Student: A methionine juts from a strand of the target, right against the binder's second helix. The target is the copper chaperone PCu(A)C from Pseudomonadota, possibly just one domain of it, and the binder is a 75-residue minibinder.

Target sequence: MLRKVLTAALMAMSVNLPTLAADADQIDVLNPHVRAVPPTAAASAAFMVLNNRGDATALIGAQADVAAVTELHTHIHDQGIMRMRPVKRIPIPAHGKVELKPGGYHIMLIKLKKPLNPGNQVHLTLTFQDGSTKQLSIPVKMIHTGMKHHPMGQPMAH

Starting binder: MSEEEIREEIRKLVRKVAENYGAGNVSPMFNARELVKKHPEYKGYVKEAYKEVMKEYPIQAKYMGGEFEDLVFNV

Backbone model:
Amino acid sequence: MLRKVLTAALMAMSVNLPTLAADADQIDVLNPHVRAVPPTAAASAAFMVLNNRGDATALIGAQADVAAVTELHTHIHDQGIMRMRPVKRIPIPAHGKVELKPGGYHIMLIKLKKPLNPGNQVHLTLTFQDGSTKQLSIPVKMIHTGMKHHPMGQPMAH
Amino acid sequence: MSEEEIREEIRKLVRKVAENYGAGNVSPMFNARELVKKHPEYKGYVKEAYKEVMKEYPIQAKYMGGEFEDLVFNV
Repeated sequence: MLRKVLTAALMAMSVNLPTLAADADQIDVLNPHVRAVPPTAAASAAFMVLNNRGDATALIGAQADVAAVTELHTHIHDQGIMRMRPVKRIPIPAHGKVELKPGGYHIMLIKLKKPLNPGNQVHLTLTFQDGSTKQLSIPVKMIHTGMKHHPMGQPMAH
Repeated sequence: MSEEEIREEIRKLVRKVAENYGAGNVSPMFNARELVKKHPEYKGYVKEAYKEVMKEYPIQAKYMGGEFEDLVFNV
């Protein structure tokens, strides 16, 4: 009688664990990279796609080994002029995604501690709305979206 | 505005692109993109200004050139 009760209790307890995943555990980070900048540059930016398999959350902070300060930014139109503006959070919809890209949301890396050359790695920690974190090692790249060697099956609308 | 005044204003905008790139601010690049979208007739002036300014900023040209061409000339 006692052994049967213990077995049932253990099985019930094990069923609940997957639904308690932290926000960071539900986020896939796709194509993360940092803009390569001239050696004298004081700042750069990180870009990525945040794909959320869970409930709605937000990116609320970031920290990078190569920068003294990080900020979350977006671009706005202000009387016909594009300007960057800091934001406290970047919303990530439930079962959806947000793109961090040039001209949109991005992570600013400010007061760079060392040069950012192509092929270098940046250690970046992301902090989400519930306080959970995700640690990344992401490459420094030259930003170039040209598709000069584009496969024939993919459209180029330009 | 005269043609020369237009070309000088475009040159100033492209110079601002190069100057802000090292600070991680690409807003001037997107403003150049918007100019070309609204005024396709100025695209040649933007290309001319780009060639001139990149001679003044050869290191920035190495890092930003692909991004500028893609965002501004491929609108």

How do they fit together?

Tutor: The structures and binding effects here are all computed, and none has been checked by experiment. That methionine is the target's M82, met by the binder's F30 and N31, while S27 hydrogen-bonds to the target's H75 and M84. From helix 1, the binder's Y21 rests on target R35. From helix 4, Y63 lies along the target's A36 to P39, and E67 forms a salt bridge with R35. Every change is to the binder, and each variant is compared with the parent sequence, meaning the best design so far.

Student: What does G66→A do in helix 4?

Tutor: It is predicted to be tolerated, with no real gain. Glycine only grazes the target's I143 and H144, and so does alanine. The extra methyl seems to fit without finding anything to grip, and G66 stays.

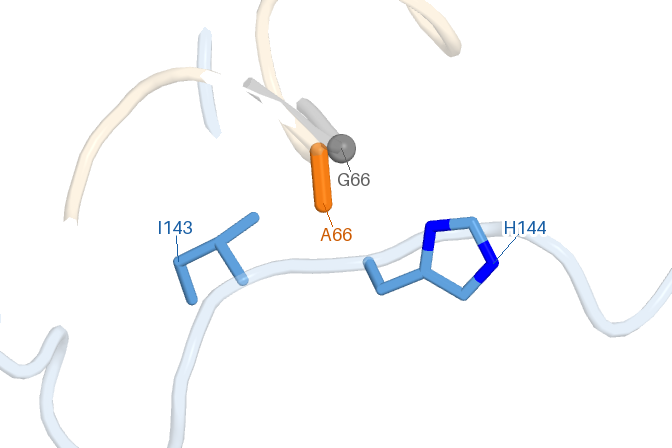
G66→A beside target I143 and H144, with the old side chain gray, the new one orange and the target's residues blue. These views use one predicted model apiece and draw its polar contacts as dashes; the text follows the consensus of the predictions, so the two can differ.

Student: And Y63→F, in the same helix?

Tutor: The prediction is about level, so the parent sequence stands. Both rings lie against the target's A36, V37, P38, P39 and M142. That surface is nonpolar, which suggests the hydroxyl adds little.

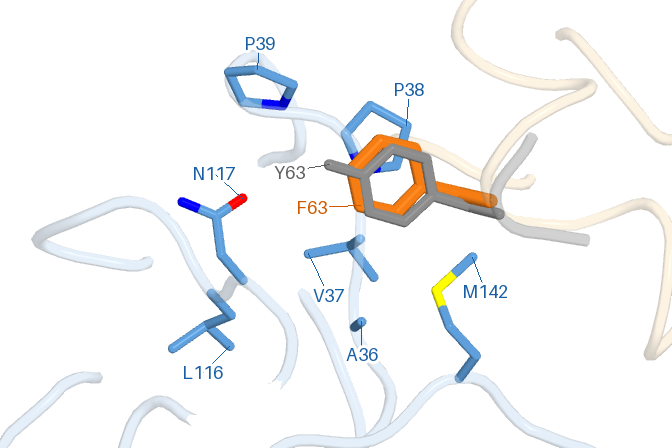
Y63→F with target A36 to P39 and M142.

Student: How about F30→E in helix 2?

Tutor: Predicted binding is essentially unchanged, and F30 is kept. Glutamate covers the same target residues, M82, P102 and G103, perhaps using the carbon portion of its side chain. Elsewhere, the binder's V26 gains contact with target H106, while E67 loses its backbone hydrogen bond to target I143.

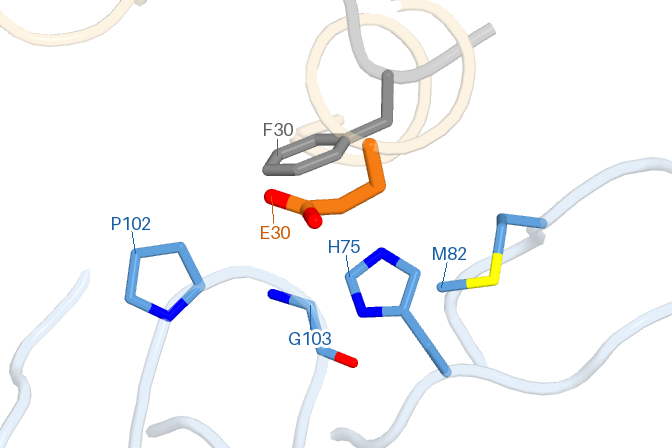
F30→E with target H75, M82, P102 and G103.

Student: What if S27→E, Y63→F and E67→Y come together?

Tutor: That variant comes out far behind in the prediction, with no reliable placement on the target. Y63→F is neutral alone, so suspicion falls on the others. Glutamate replaces the small serine that bonds to target H75 and M84, and tyrosine cannot supply the charge that pairs with target R35.

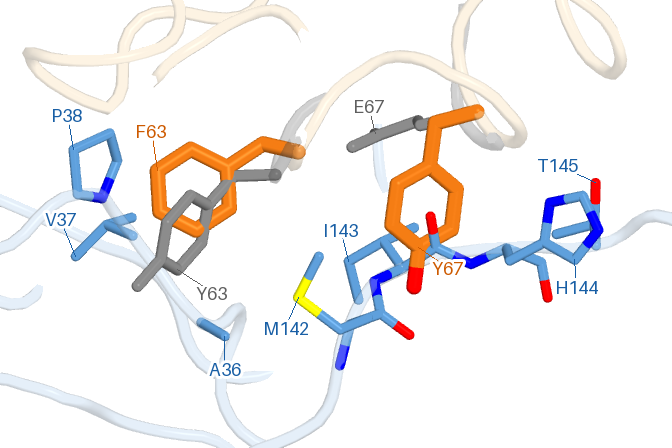
Y63→F and E67→Y, laid onto the parent's pose, near target A36 to P38 and M142 to T145.

Student: What about F30→Q, N31→W and D70→N?

Tutor: The predicted effect is strongly negative, and the binder's position becomes uncertain. In the parent sequence, F30 and N31 both touch target M82, N31 hydrogen-bonds to its backbone, and D70 bonds to target T145. Tryptophan may be too bulky to replace that asparagine, but the changes cannot be separated.

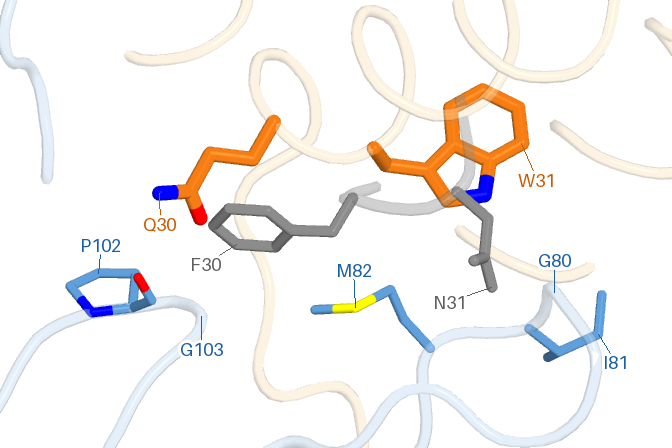
N31→W and F30→Q, laid onto the parent's pose, near target I81, M82, P102 and G103.

Student: How does Y21→W fare alongside N31→I?

Tutor: The pair is predicted to be very damaging, leaving no trustworthy complex. Tryptophan puts a larger ring where tyrosine rests on target R35, and isoleucine has no side-chain group to hydrogen-bond with the backbone of target M82. Either could be responsible.

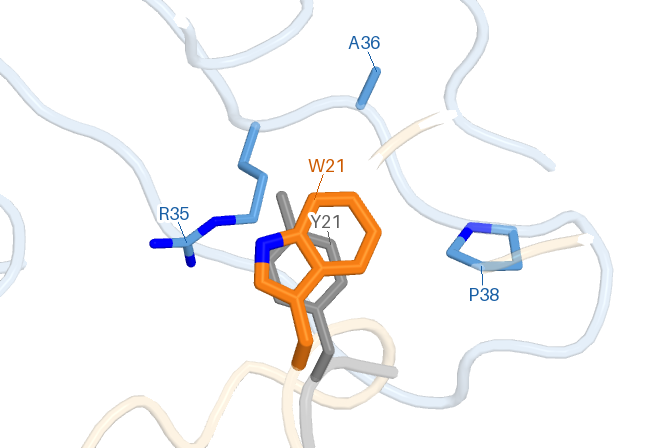
Y21→W, laid onto the parent's pose, near target R35, A36 and P38.

Student: Take F30→L, K62→A and E67→I.

Tutor: The modelled interface deteriorates sharply, and no convincing arrangement emerges. F30 normally packs against target M82, and K62 only brushes target M142. The clearest chemical loss is E67's salt bridge with target R35, though this variant doesn't isolate it.

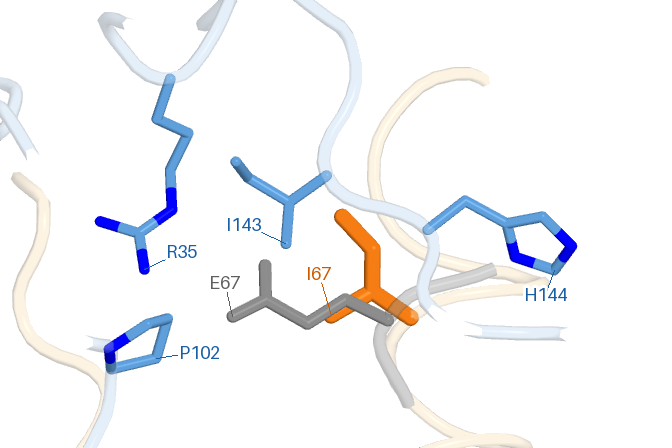
E67→I, laid onto the parent's pose, near target R35, P102, I143 and H144.

Student: What happens with Y63→L alone?

Tutor: Predicted binding is much weaker, and the binder has no dependable pose. Leucine is nonpolar, but shorter and branched. Since phenylalanine is tolerated, I infer that the target's stretch from A36 to P39 favors a broad, flat ring.

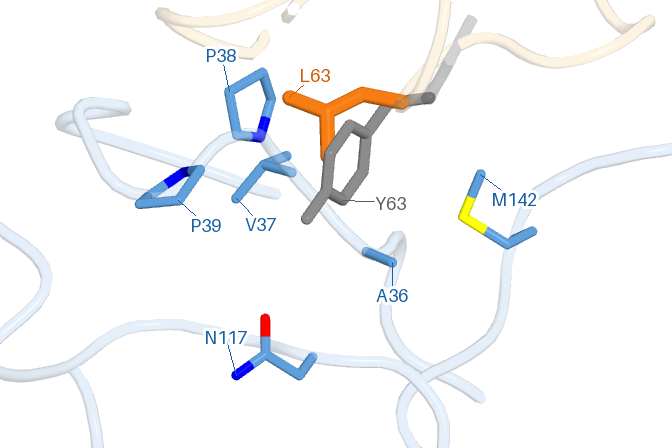
Y63→L, laid onto the parent's pose, near target A36 to P39 and M142.

Student: And F30→S with N31→F?

Tutor: This one falls far behind in the prediction, without a credible docking. Both residues touching target M82 change: serine offers little packing surface, and phenylalanine cannot make the asparagine's hydrogen bond. Every N31 replacement so far fares poorly, but always in company.

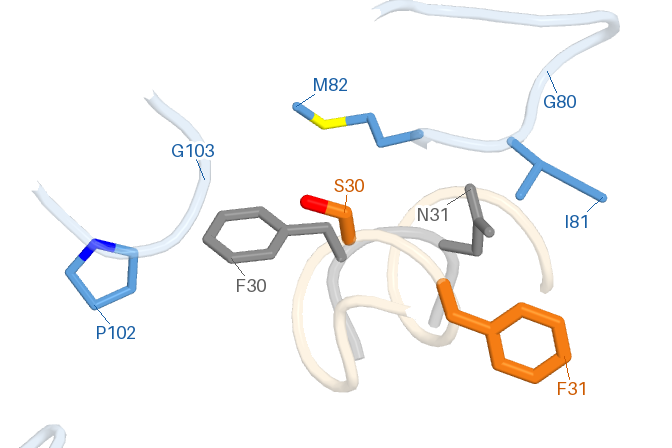
F30→S and N31→F with target I81, M82, P102 and G103.

Student: What does Q60→L do in helix 4?

Tutor: It comes out ahead in the prediction and becomes the parent sequence. Glutamine scarcely reaches target P38, whereas leucine packs against it, and the binder's I59 gives up its own contact there. Proline's ring is nonpolar, so a hydrocarbon side chain is plausibly the better partner.

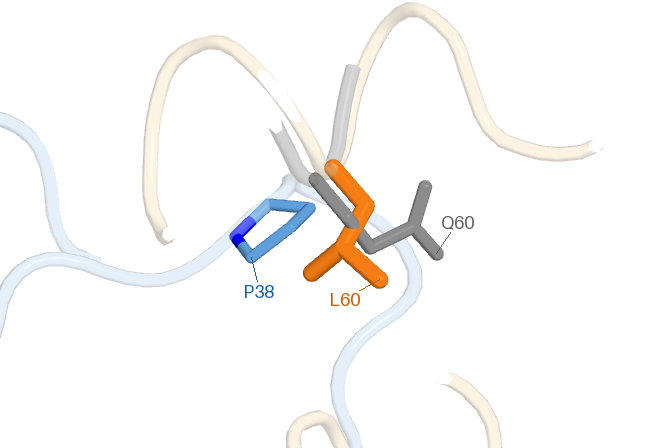
Q60→L beside target P38.

Student: With L60 in place, what about F30→N?

Tutor: The predicted effect is heavily negative, and the complex is no longer well defined. Polarity alone is a poor explanation, since glutamate is tolerated here in the earlier parent. Asparagine may be too short and polar to cover target M82, P102 and G103, though the contacts don't settle that.

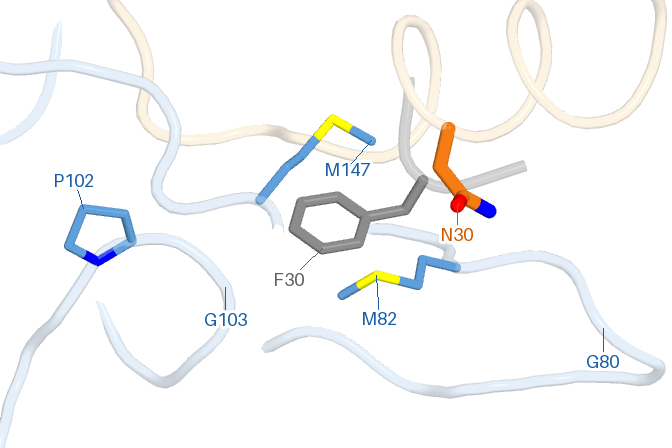
F30→N with target M82, P102 and G103.

Student: And Y63→R?

Tutor: Predicted binding is far weaker, with no pose to rely on. In this parent, tyrosine lies on target A36, V37, P38 and M142 and hydrogen-bonds to N117. Arginine can donate hydrogen bonds too, but a flexible, charged chain probably makes a poor cover for that nonpolar patch.

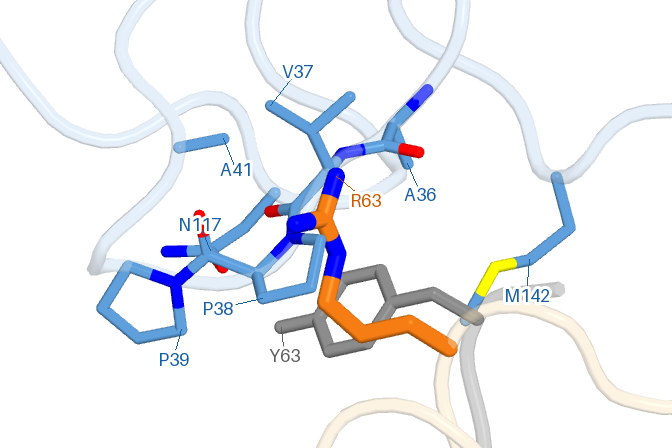
Y63→R, laid onto the parent's pose, near target A36 to P39, N117 and M142.

Student: How do L60→V and D70→N do together?

Tutor: They come out behind in the prediction. The shorter valine only skims target P38, although the binder's Y21 and I59 pick up contact with it. D70 packs against and hydrogen-bonds to target H144 in this parent, while asparagine hardly meets it. Both contacts loosen, so neither change takes the blame alone.

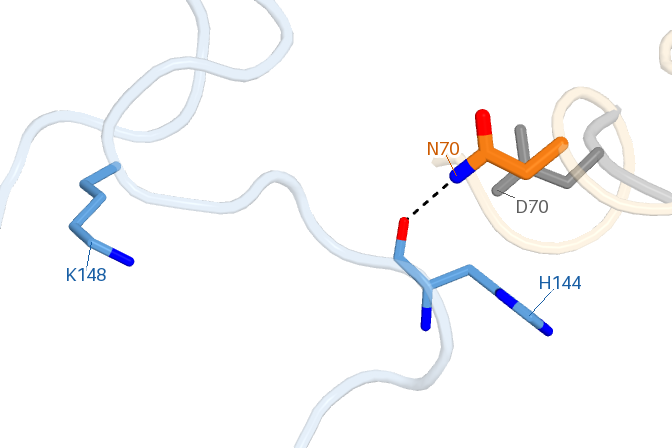
D70→N with target H144 and K148.

Student: What about Y21→D with K62→R?

Tutor: The modelled interface deteriorates badly, and the binder's placement is doubtful. Y21 both packs on and hydrogen-bonds to target R35 here. Aspartate has a complementary charge but lacks the ring's reach and surface. That may matter more than the conservative swap at K62, on the fringe of target M142, but neither is tested alone.

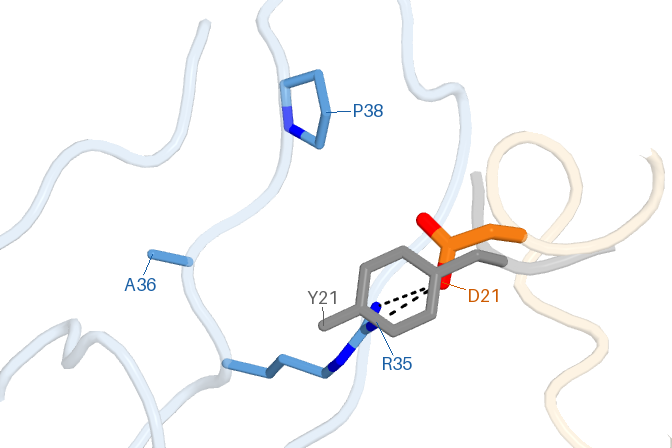
Y21→D with target R35, A36 and P38.

Student: Suppose F30→L is paired with Y63→F.

Tutor: The pair is predicted to be advantageous, and both changes enter the parent sequence. L30 keeps target M82 and G103 and trades P102 for H75, while the binder's L71 takes up P102. F63 loses the hydrogen bond to target N117 but adds contact with P39. Y63→F alone is neutral in the starting design, which hints at leucine's contribution without proving it.

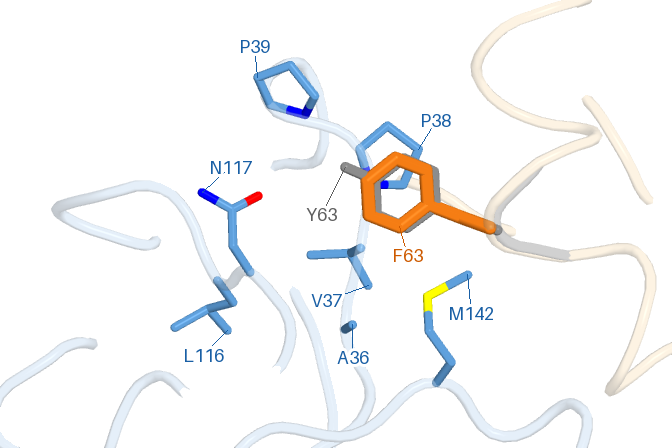
Y63→F with target A36 to P39, N117 and M142.

Student: What does F63→L do in this setting?

Tutor: It is predicted to be severely damaging, and no stable picture of the complex emerges. The ring spanning target A36 to P39 and M142 is gone. Leucine now fares poorly here in two different parents, strengthening the inference that shape matters as well as greasiness.

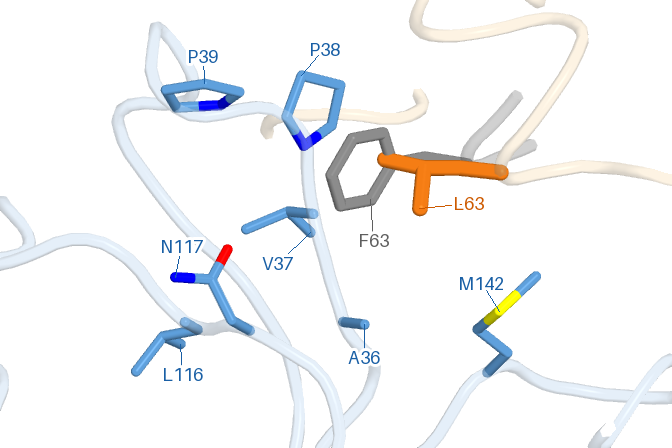
F63→L with target A36 to P39 and M142.

Student: And S27→E with F63→Y?

Tutor: Predicted binding is much weaker. E27 packs along target M82, R83 and M84 and still bonds to the M84 backbone, but serine's hydrogen bond to H75 disappears. Y63 regains target N117 and leaves P39. Tyrosine serves well in earlier parents, so glutamate is the likelier cause, perhaps because the spot suits a small hydroxyl.

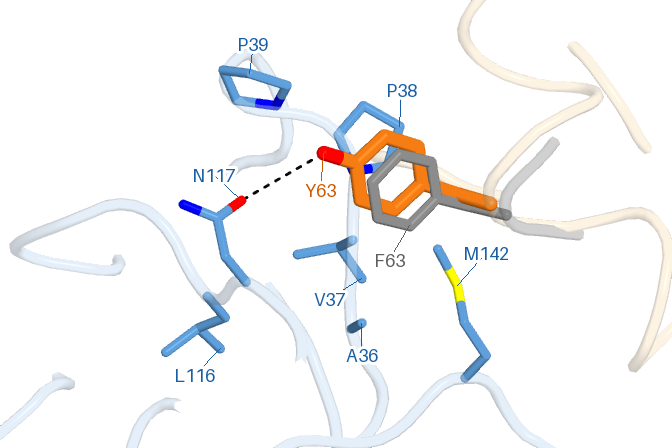
F63→Y with target A36 to P39, N117 and M142.

Student: How about G22→K, V26→I and E34→D?

Tutor: The modelled interface improves, and all three are carried forward. V26 only brushes target R35, H75 and M84, whereas the larger I26 packs on P102, which the binder's L71 releases. E34 hardly touches target H77 and M82, but the shorter D34 hydrogen-bonds to H77. K22 keeps glycine's backbone bond to target A42 and loses the one to A43, and S27 gains contact with target R83. The new packing and hydrogen bond could explain the gain, but the credit belongs to the set.

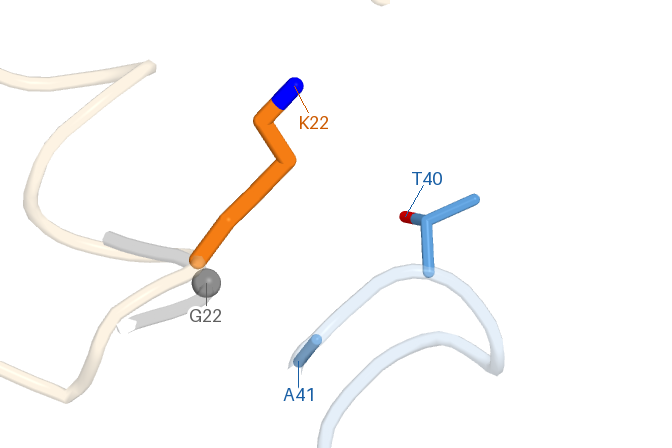
G22→K beside target T40 and A41.

Student: What about L30→I with E67→I?

Tutor: The predicted effect is strongly negative, with no believable pose. Isoleucine branches closer to the backbone than leucine, which may disturb packing on target H75, M82 and G103. At 67 it removes the salt bridge to target R35. Every variant lacking E67 falls far behind, though each carries other changes.

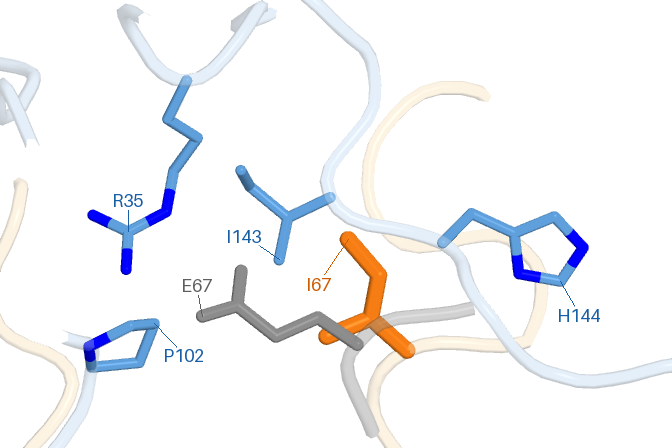
E67→I, laid onto the parent's pose, near target R35, P102, I143 and H144.

Student: Which design is best overall?

Tutor: The one carrying G22→K, V26→I, F30→L, E34→D, Q60→L and Y63→F. It comes out far ahead of the start in the prediction, and its interface is modelled with confidence.

Final binder: MSEEEIREEIRKLVRKVAENYKAGNISPMLNARDLVKKHPEYKGYVKEAYKEVMKEYPILAKFMGGEFEDLVFNV

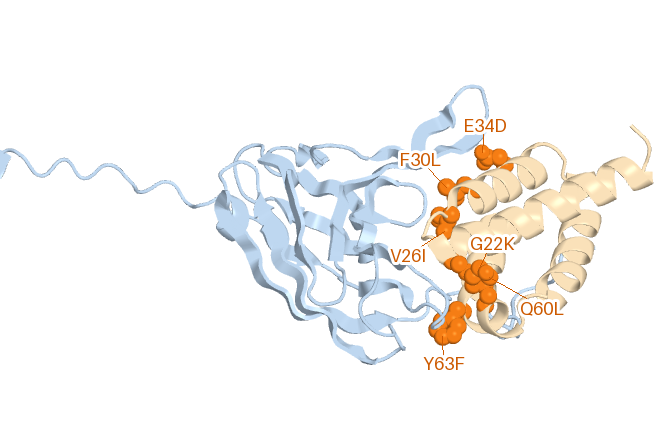
The final complex, with the target pale blue, the binder pale orange and side chains that differ from the start as orange spheres.

Student: So what does this target want from a binder?

Tutor: The predictions favor nonpolar cover around the target's P38: an aromatic ring at binder position 63, either phenylalanine or tyrosine, and leucine at 60. These have the best support from single changes. Around target M82, they favor leucine at 30, though phenylalanine and glutamate are also workable in the starting design. Isoleucine at 26 against target P102 and aspartate at 34 against target H77 are favored as part of a set.

They also favor keeping the binder's Y21 and E67 on target R35, S27 bonded to H75 and M84, N31 bonded to the M82 backbone, and D70 near H144 and T145, although these are only ever altered alongside other changes. The clearest things to avoid are leucine or arginine at 63 and asparagine at 30. More tentatively, the predictions discourage shrinking 60, enlarging 27, putting a bulky nonpolar residue at 31 or removing the negative charge at 67.